Substitutions in a minibinder against ribosome-binding factor A

The site on bacterial ribosome-binding factor A poses a problem of mixed chemistry: aromatic rings and threonines lie along its strands, while the neighboring helices present both aliphatic and charged groups. A binder, here a helical one of 92 residues, has to cover nonpolar surface while accommodating the polar groups beside it. Every structure and binding outcome below is computed rather than measured.

Target: MSIRTERVASVIKERIGEILIHDYSDPSNGFITVTDVKMTPDLKIAKVYFSVFGNEIVQSKAMKMLEGGKQHIRGMVASSVRLKFAPALQFFLDHTLEEADRINRLINKIHENDNKPSDDSE

Starting binder: SEDEGLAGFSREQRDAIRLARLLYRIKKALERLYEVLEGGPDADFAEADRRMREIDAIFAALAPFDSQLAKNFRFIYRQMKVYAERQRRKAQ

Structure prediction before any mutation:
């Protein structure tokens, strides 16, 4: 809720987004992007949400790559924030792509069950 | 009321349906852009530009909605544009 917490999260989000584009972009491994960063109130942990184009195997590989590079990424982030200690990073797969599909399927089911007076299609 | 035919949805429900369909369209458009960009420096950048124009139009339609999912897609798209520009430079 702090303005400082939100500002720090925004800086980290932009910086990690850049790092993923420069160091982790490989079309054959999916496309790993940051979707959001949330800080704990004490600024000790940055929760990094990322998205990947691809199936669960590609997503699992992306998670392993980020976990393996965690300390390197943390070091690069540290130069971008004016904190006594760089926050620890926690990576979470964001389901943005899958959520859009799920919501669309729910809407289609409602439409299918819709009691339309004159239209039986769709 | 239960039996107002098509008008059985409230304005809020109709807006939610429109938003959901726009979110699905943006997701599909981003997937298409990703497929074009898989070529890296060898990508068809004219096709990438066409896909980006389509995506821009969908985000314009999304602008009246306050949706966290749309914000997530917008940030993904911005990162894809940065990636595309880097690949375009490598192709020079």
């Amino acid at each position: 809720m702090s303005i400082r917490t939100e500002r720090v999260a925004s800086v980290i989000k932009e910086r990690i987004g850049e790092i993923l584009i420069h160091d982790y972009s490989d079309p054959s491994n999916g496309f790993i992007t940051v979707t959001d960063v949330k800080m704990t109130p004490d600024l000790k942990i940055a929760k990094v949400y990322f998205s990947v184009f691809g199936n669960e195997i590609v997503q699992s590989k992306a998670m392993k790559m980020l976990e393996g590079g965690k300390q390197h990424i943390r070091g690069m982030v540290a130069s971008s924030v004016r904190l006594k200690f760089a926050p620890a990073l926690q990576f979470f797969l964001d389901h943005t792509l899958e959520e859009a599909d799920r919501i669309n399927r729910l809407i289609n089911k409602i439409h299918e069950n819709d009691n339309k007076p004159s239209d039986d299609s769709e | 009321s239960e039996d107002e035919g098509l008008a059985g949805f409230s304005r809020e429900q109709r807006d939610a349906i429109r938003l959901a369909r726009l979110l699905y369209r943006i997701k599909k458009a981003l997937e298409r852009l990703y497929e074009v960009l898989e070529g890296g420096p060898d990508a068809d950048f004219a096709e990438a530009d066409r896909r980006m124009r389509e995506i821009d139009a969908i985000f314009a339609a999304l602008a009246p909605f306050d949706s966290q999912l749309a914000k997530n897609f917008r940030f993904i798209y911005r990162q894809m544009k940065v990636y595309a520009e880097r690949q375009r430079r490598k192709a020079q």

Each candidate is built on and compared with the reference, the best design so far, and its substitutions carry forward only if it becomes the new reference. Substituted residues belong to the binder, and the residues they contact belong to the target.

1. Met80→Thr replaces a helix 4 side chain that rests on the target's Phe31 and Phe53. The candidate ranks lower. Threonine reaches only Phe31, and its short, partly polar side chain probably supplies too little hydrophobic bulk beside these rings.

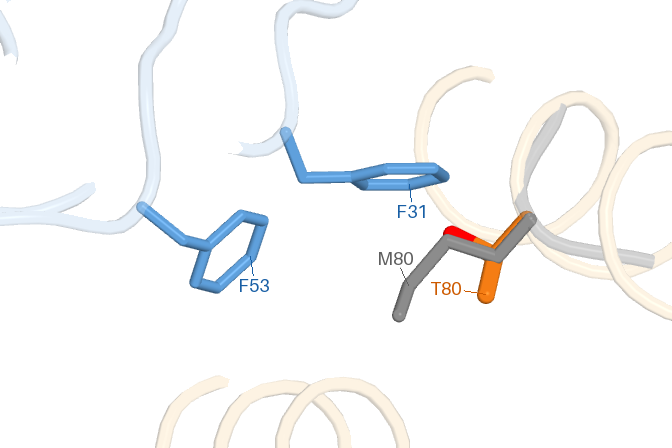
Met80→Thr beside target Phe31 and Phe53, with the old side chain gray, the new one orange and target residues blue. In every panel, a dashed line is a polar contact in that particular model; some don't hold up in repeat predictions, and the text doesn't count them.

2. Met80→Ala trims the same side chain, against Phe31 and Phe53, to a methyl group. Binding is predicted to be worse. Alanine makes no lasting target contact, and binder Tyr34 loses Gly30. A new hydrogen bond from binder Arg86 to His22 apparently cannot make up for the missing bulk.

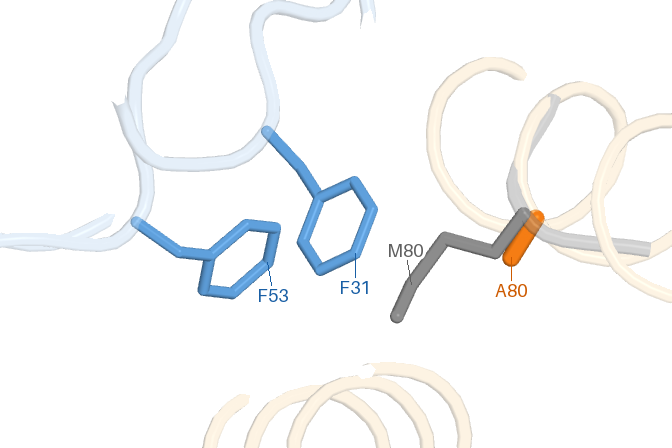
Met80→Ala with target Phe31 and Phe53.

3. Tyr24→Phe + Leu30→Lys alters two helix 2 residues, which touch Asn104 and Phe53 respectively. This candidate ranks far lower. It cannot be placed reliably on the target, so its contacts are unknown. Burying a lysine charge in a nonpolar patch is a plausible cause, though the two effects are not separated.

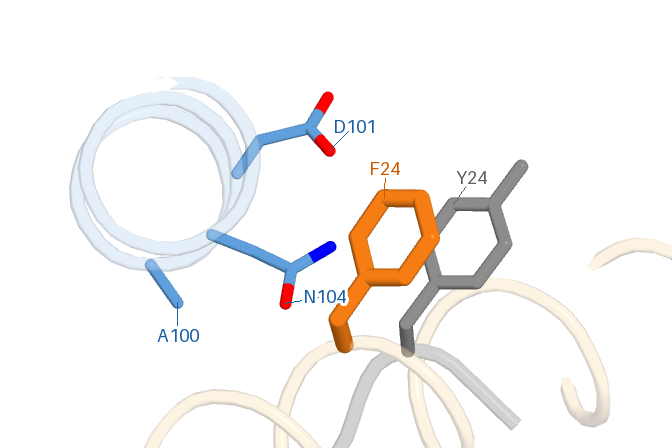
Tyr24→Phe near target Ala100, Asp101 and Asn104.

4. Leu30→Val shortens the aliphatic group lying against Phe53. The ranking is essentially unchanged. Valine still meets the ring, which suggests that a smaller nonpolar residue suffices. Binder Met80 loses Phe53 and binder Tyr34 loses Gly30, at no evident cost.

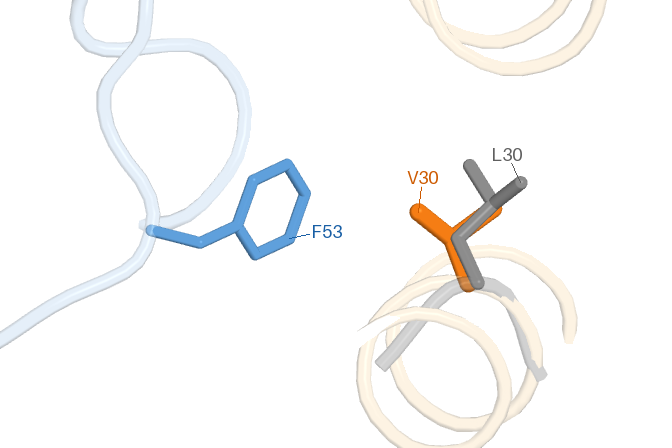
Leu30→Val next to target Phe53.

5. Phe9→Val removes a ring from a binder loop, where it contacts Ile110 and Asp114. Predicted binding stays about the same. Valine has no persistent partner on the target, so this peripheral contact seems to contribute little.

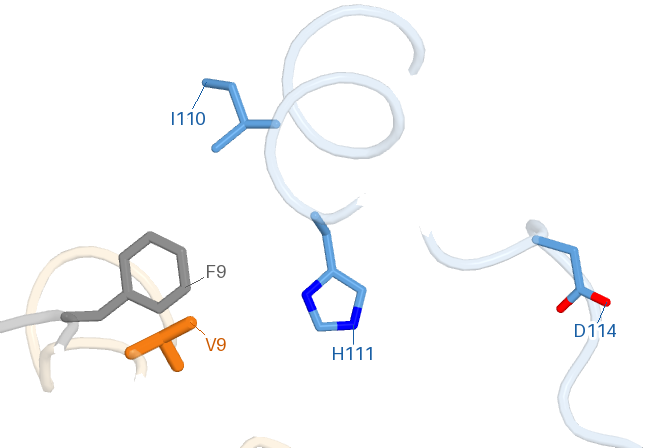
Phe9→Val with target Ile110, His111 and Asp114.

6. Leu30→Met + Tyr83→Phe changes the leucine on Phe53 and a helix 4 tyrosine that lies against Ile21, Ser25 and Phe31. The candidate ranks level with the reference. Both new side chains keep those partners, while binder Arg86 gains a hydrogen bond to His22 and binder Ala20 leaves Ile107. The tyrosine hydroxyl appears dispensable in this setting.

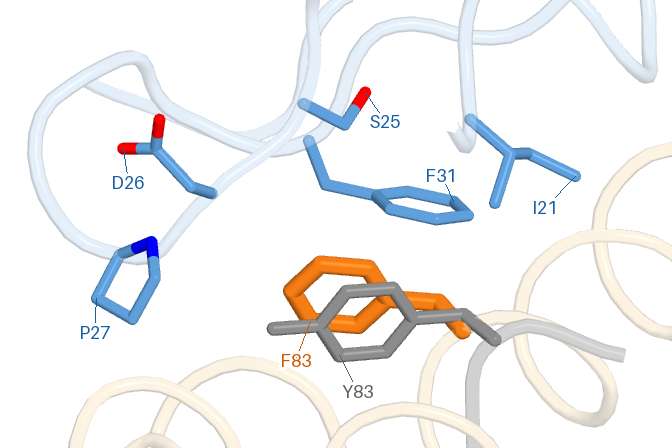
Tyr83→Phe among target Ile21, Ser25, Asp26, Pro27 and Phe31.

7. Leu23→Ala + Phe75→Asp replaces a helix 2 leucine that only grazes Ala100 and a helix 4 ring set against Lys13, Glu14, Val34 and Thr35. The modelled interface improves greatly, and this becomes the reference. Asp75 hydrogen-bonds to Thr33, while Ala23 remains marginal. The binder shifts, bringing its Lys27 and Phe73 onto Phe53 and its Tyr34 onto Gly54, and shedding some other contacts. A small polar group in place of the ring may let the helices settle better on the strands, but this pair alone cannot assign the credit.

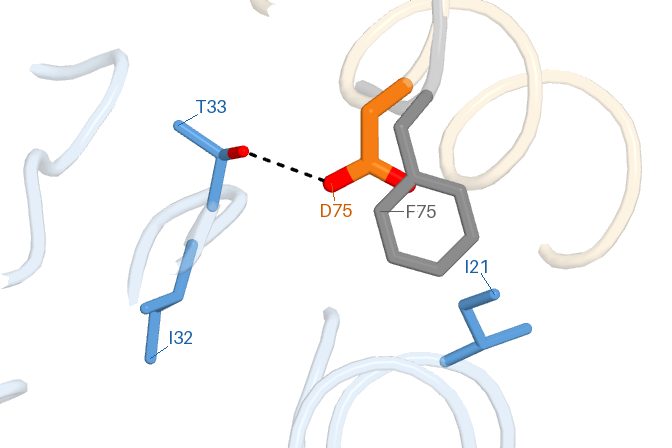
Phe75→Asp with target Ile21, Ile32 and Thr33, the old binder overlaid on the new pose.

8. Lys27→Met removes the charge from a helix 2 residue that leans on Phe53 and forms a salt bridge with Asp101. The candidate is predicted to bind far worse. Methionine touches Asp101 but no longer Phe53, and binder Arg21 loses its hydrogen bond to His111. Covering a carboxylate without offering a countercharge is the likely penalty.

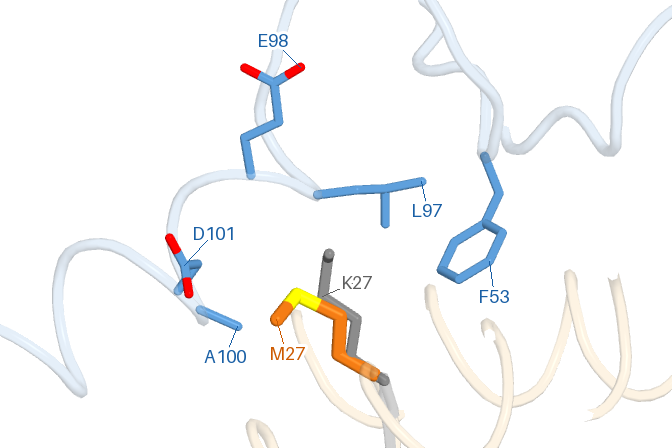
Lys27→Met with target Phe53, Leu97, Glu98, Ala100 and Asp101.

9. Ala23→Leu restores the starting residue where alanine scarcely reaches Ala100. It ranks higher and is the new reference. Leucine also makes only glancing contact, so direct packing does not explain the gain; elsewhere, binder Asn72 gains a hydrogen bond to Thr33 and binder Tyr34 leaves Gly54. Phe75→Asp is now the only difference from the start, which ties the large earlier improvement to it.

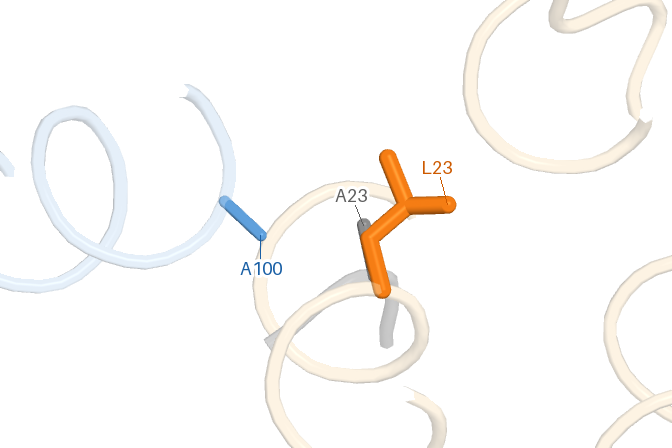
Ala23→Leu beside target Ala100.

10. Leu69→Phe enlarges a helix 4 residue nestled among Thr96, Leu97, Glu99 and Ala100. The modelled interface deteriorates sharply. Phenylalanine keeps only Thr96 and Glu99, binder Asn72 loses its hydrogen bond to Thr33, and binder Tyr24 parts from Asp101. The rigid ring probably cannot fit against this target helix as leucine does.

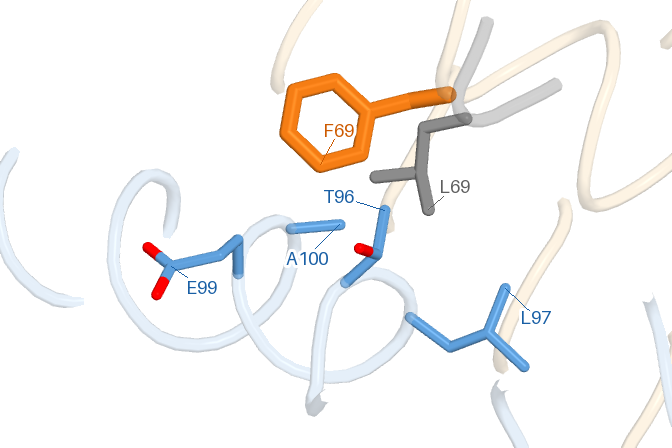
Leu69→Phe with target Thr96, Leu97, Glu99 and Ala100.

11. Leu23→Val + Tyr34→Ser changes the leucine skimming Ala100 and a helix 2 tyrosine that covers Pro27, Phe31 and Phe53 while hydrogen-bonding to the Pro27 backbone. Together they are expected to hurt severely. Val23 stays marginal, Ser34 hardly reaches the two rings, and binder Lys27 and Tyr83 lose Phe53 and Asp26 respectively. Loss of the tyrosine's packing and hydrogen bond is the likelier cause, although position 23 can matter too and valine suits helices less well.

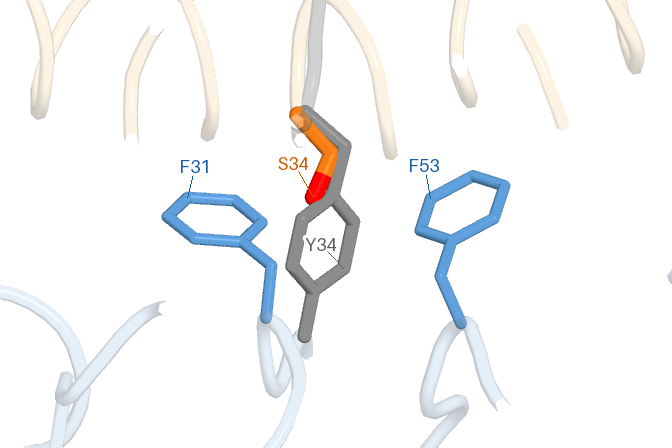
Tyr34→Ser with target Phe31 and Phe53, the old binder overlaid on the new pose.

12. Gln79→Gly deletes a helix 4 side chain that contacts Leu20, Ile21, Ser25, Phe31 and Ile32 and hydrogen-bonds to the Ile32 backbone. The candidate is predicted to bind better and takes over as the reference. Glycine merely brushes Ile21, Ser25 and Phe31, but binder Asp75 now sits against Ile21 and Thr33, and binder Tyr34 regains Gly54. Freed space may allow a closer fit that outweighs both the lost bond and glycine's usual cost in a helix.

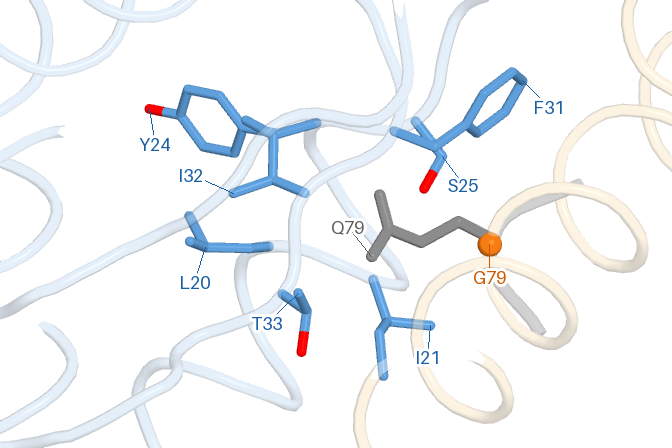
Gln79→Gly among target Leu20, Ile21, Tyr24, Ser25, Phe31, Ile32 and Thr33.

13. Tyr24→Ser removes the ring lying over Asp101 and Asn104. No real change in binding is predicted. Serine retains only Asn104, and binder Arg21 gives up its hydrogen bond to Asn108. An aromatic ring seems to gain little from this polar stretch of target helix.

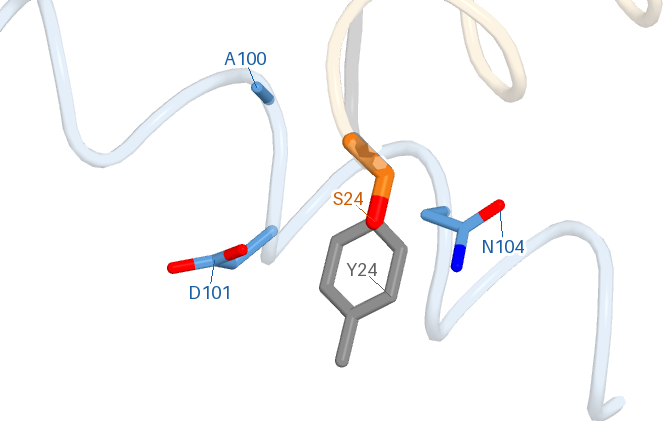
Tyr24→Ser near target Ala100, Asp101 and Asn104.

14. Phe9→Asp + Met80→Leu replaces the loop residue on Ile110 and the methionine on Phe31 and Phe53. The pair ranks about even with the reference. Asp9 has no stable contact and Leu80 touches only Phe31; binder Arg21, Lys27 and Tyr34 also lose contacts. Threonine at position 80 had the same partner yet ranked lower, so leucine's nonpolar bulk may be what counts, though the backgrounds differ.

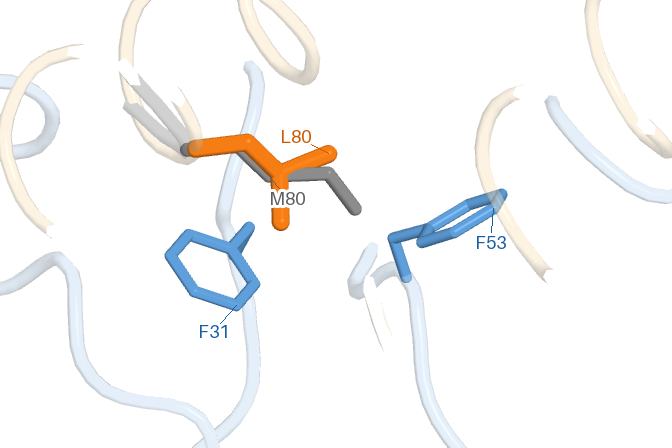
Met80→Leu beside target Phe31 and Phe53.

15. Asn72→Leu + Ile76→Met alters adjacent turns of helix 4, where the asparagine hydrogen-bonds to Thr33 and the isoleucine sits among Phe31, Ile32, Thr33, Phe53 and Leu97. The modelled interface deteriorates. Leu72 moves to Thr35, and Met76 trades Ile32 and Leu97 for Ser51 and Val52. Binder Arg86 gains a salt bridge with Asp23, but helix 2 loses contacts with Ile103, Ile107 and Asn108. The missing Thr33 bond, the altered shape at position 76, or both could be responsible.

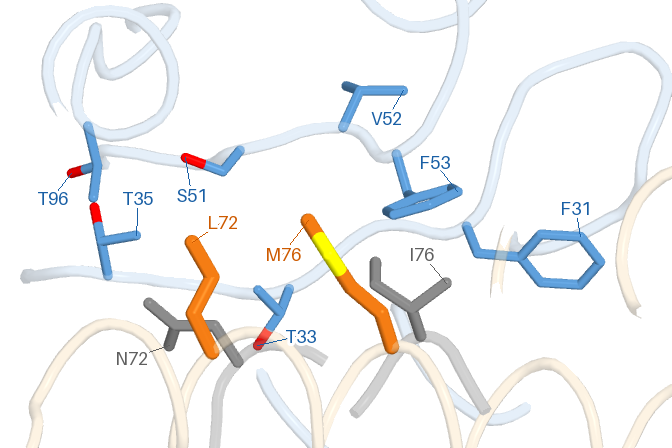
Asn72→Leu + Ile76→Met with target Phe31, Thr33, Thr35, Ser51, Val52, Phe53 and Thr96.

16. Tyr24→Leu swaps the ring against Asp101 and Asn104 for an aliphatic group. It is expected neither to help nor to hurt. Leucine keeps both partners, and the backbone of binder Ala20 gains a hydrogen bond to Asn104. This tolerance at position 24 points toward Leu30→Lys as the problem in candidate 3.

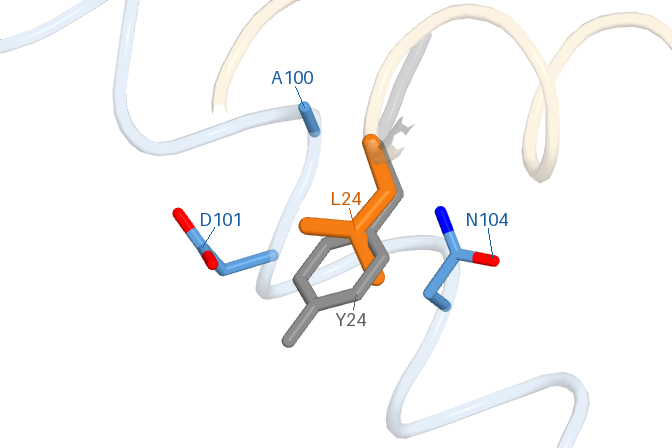
Tyr24→Leu near target Ala100, Asp101 and Asn104.

The best design overall is candidate 12, which carries Phe75→Asp + Gln79→Gly. It ranks far higher than the start, and its interface is predicted with confidence.

Final binder: SEDEGLAGFSREQRDAIRLARLLYRIKKALERLYEVLEGGPDADFAEADRRMREIDAIFAALAPFDSQLAKNFRDIYRGMKVYAERQRRKAQ

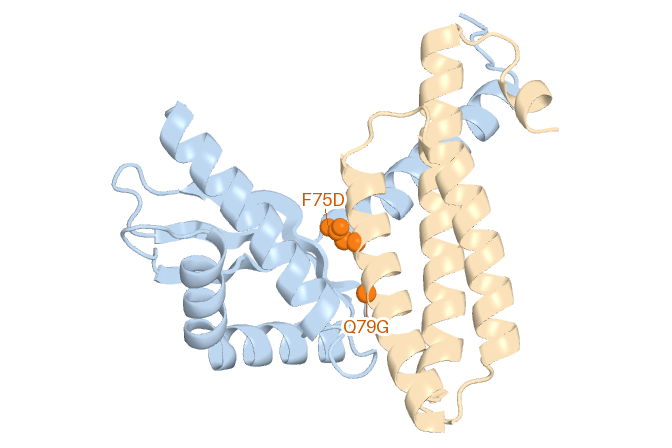
The final complex, with the target pale blue, the binder pale orange and the changes from the start as orange spheres.

The predictions favor a binder that covers the target's Phe31 and Phe53 with nonpolar side chains: an aliphatic residue or methionine at binder position 30, methionine or leucine at 80, and probably Tyr34 and Ile76, each changed only as part of a pair. Binder Phe73 joins this patch but is untested. Against the target helix, they favor leucine at 69 and lysine at 27 to pair with Asp101, and leucine ranks above alanine at 23 despite little contact.

Near the target's Thr33 and Ile21, the preference is for small residues on helix 4, with aspartate at 75, glycine at 79 and possibly a hydrogen-bonding asparagine at 72. Binder positions 9 and 24 accept varied chemistry. The predictions argue against phenylalanine at 69 or 75, a short side chain at 80 and loss of the charge at 27, and, less certainly, against lysine at 30 or serine at 34.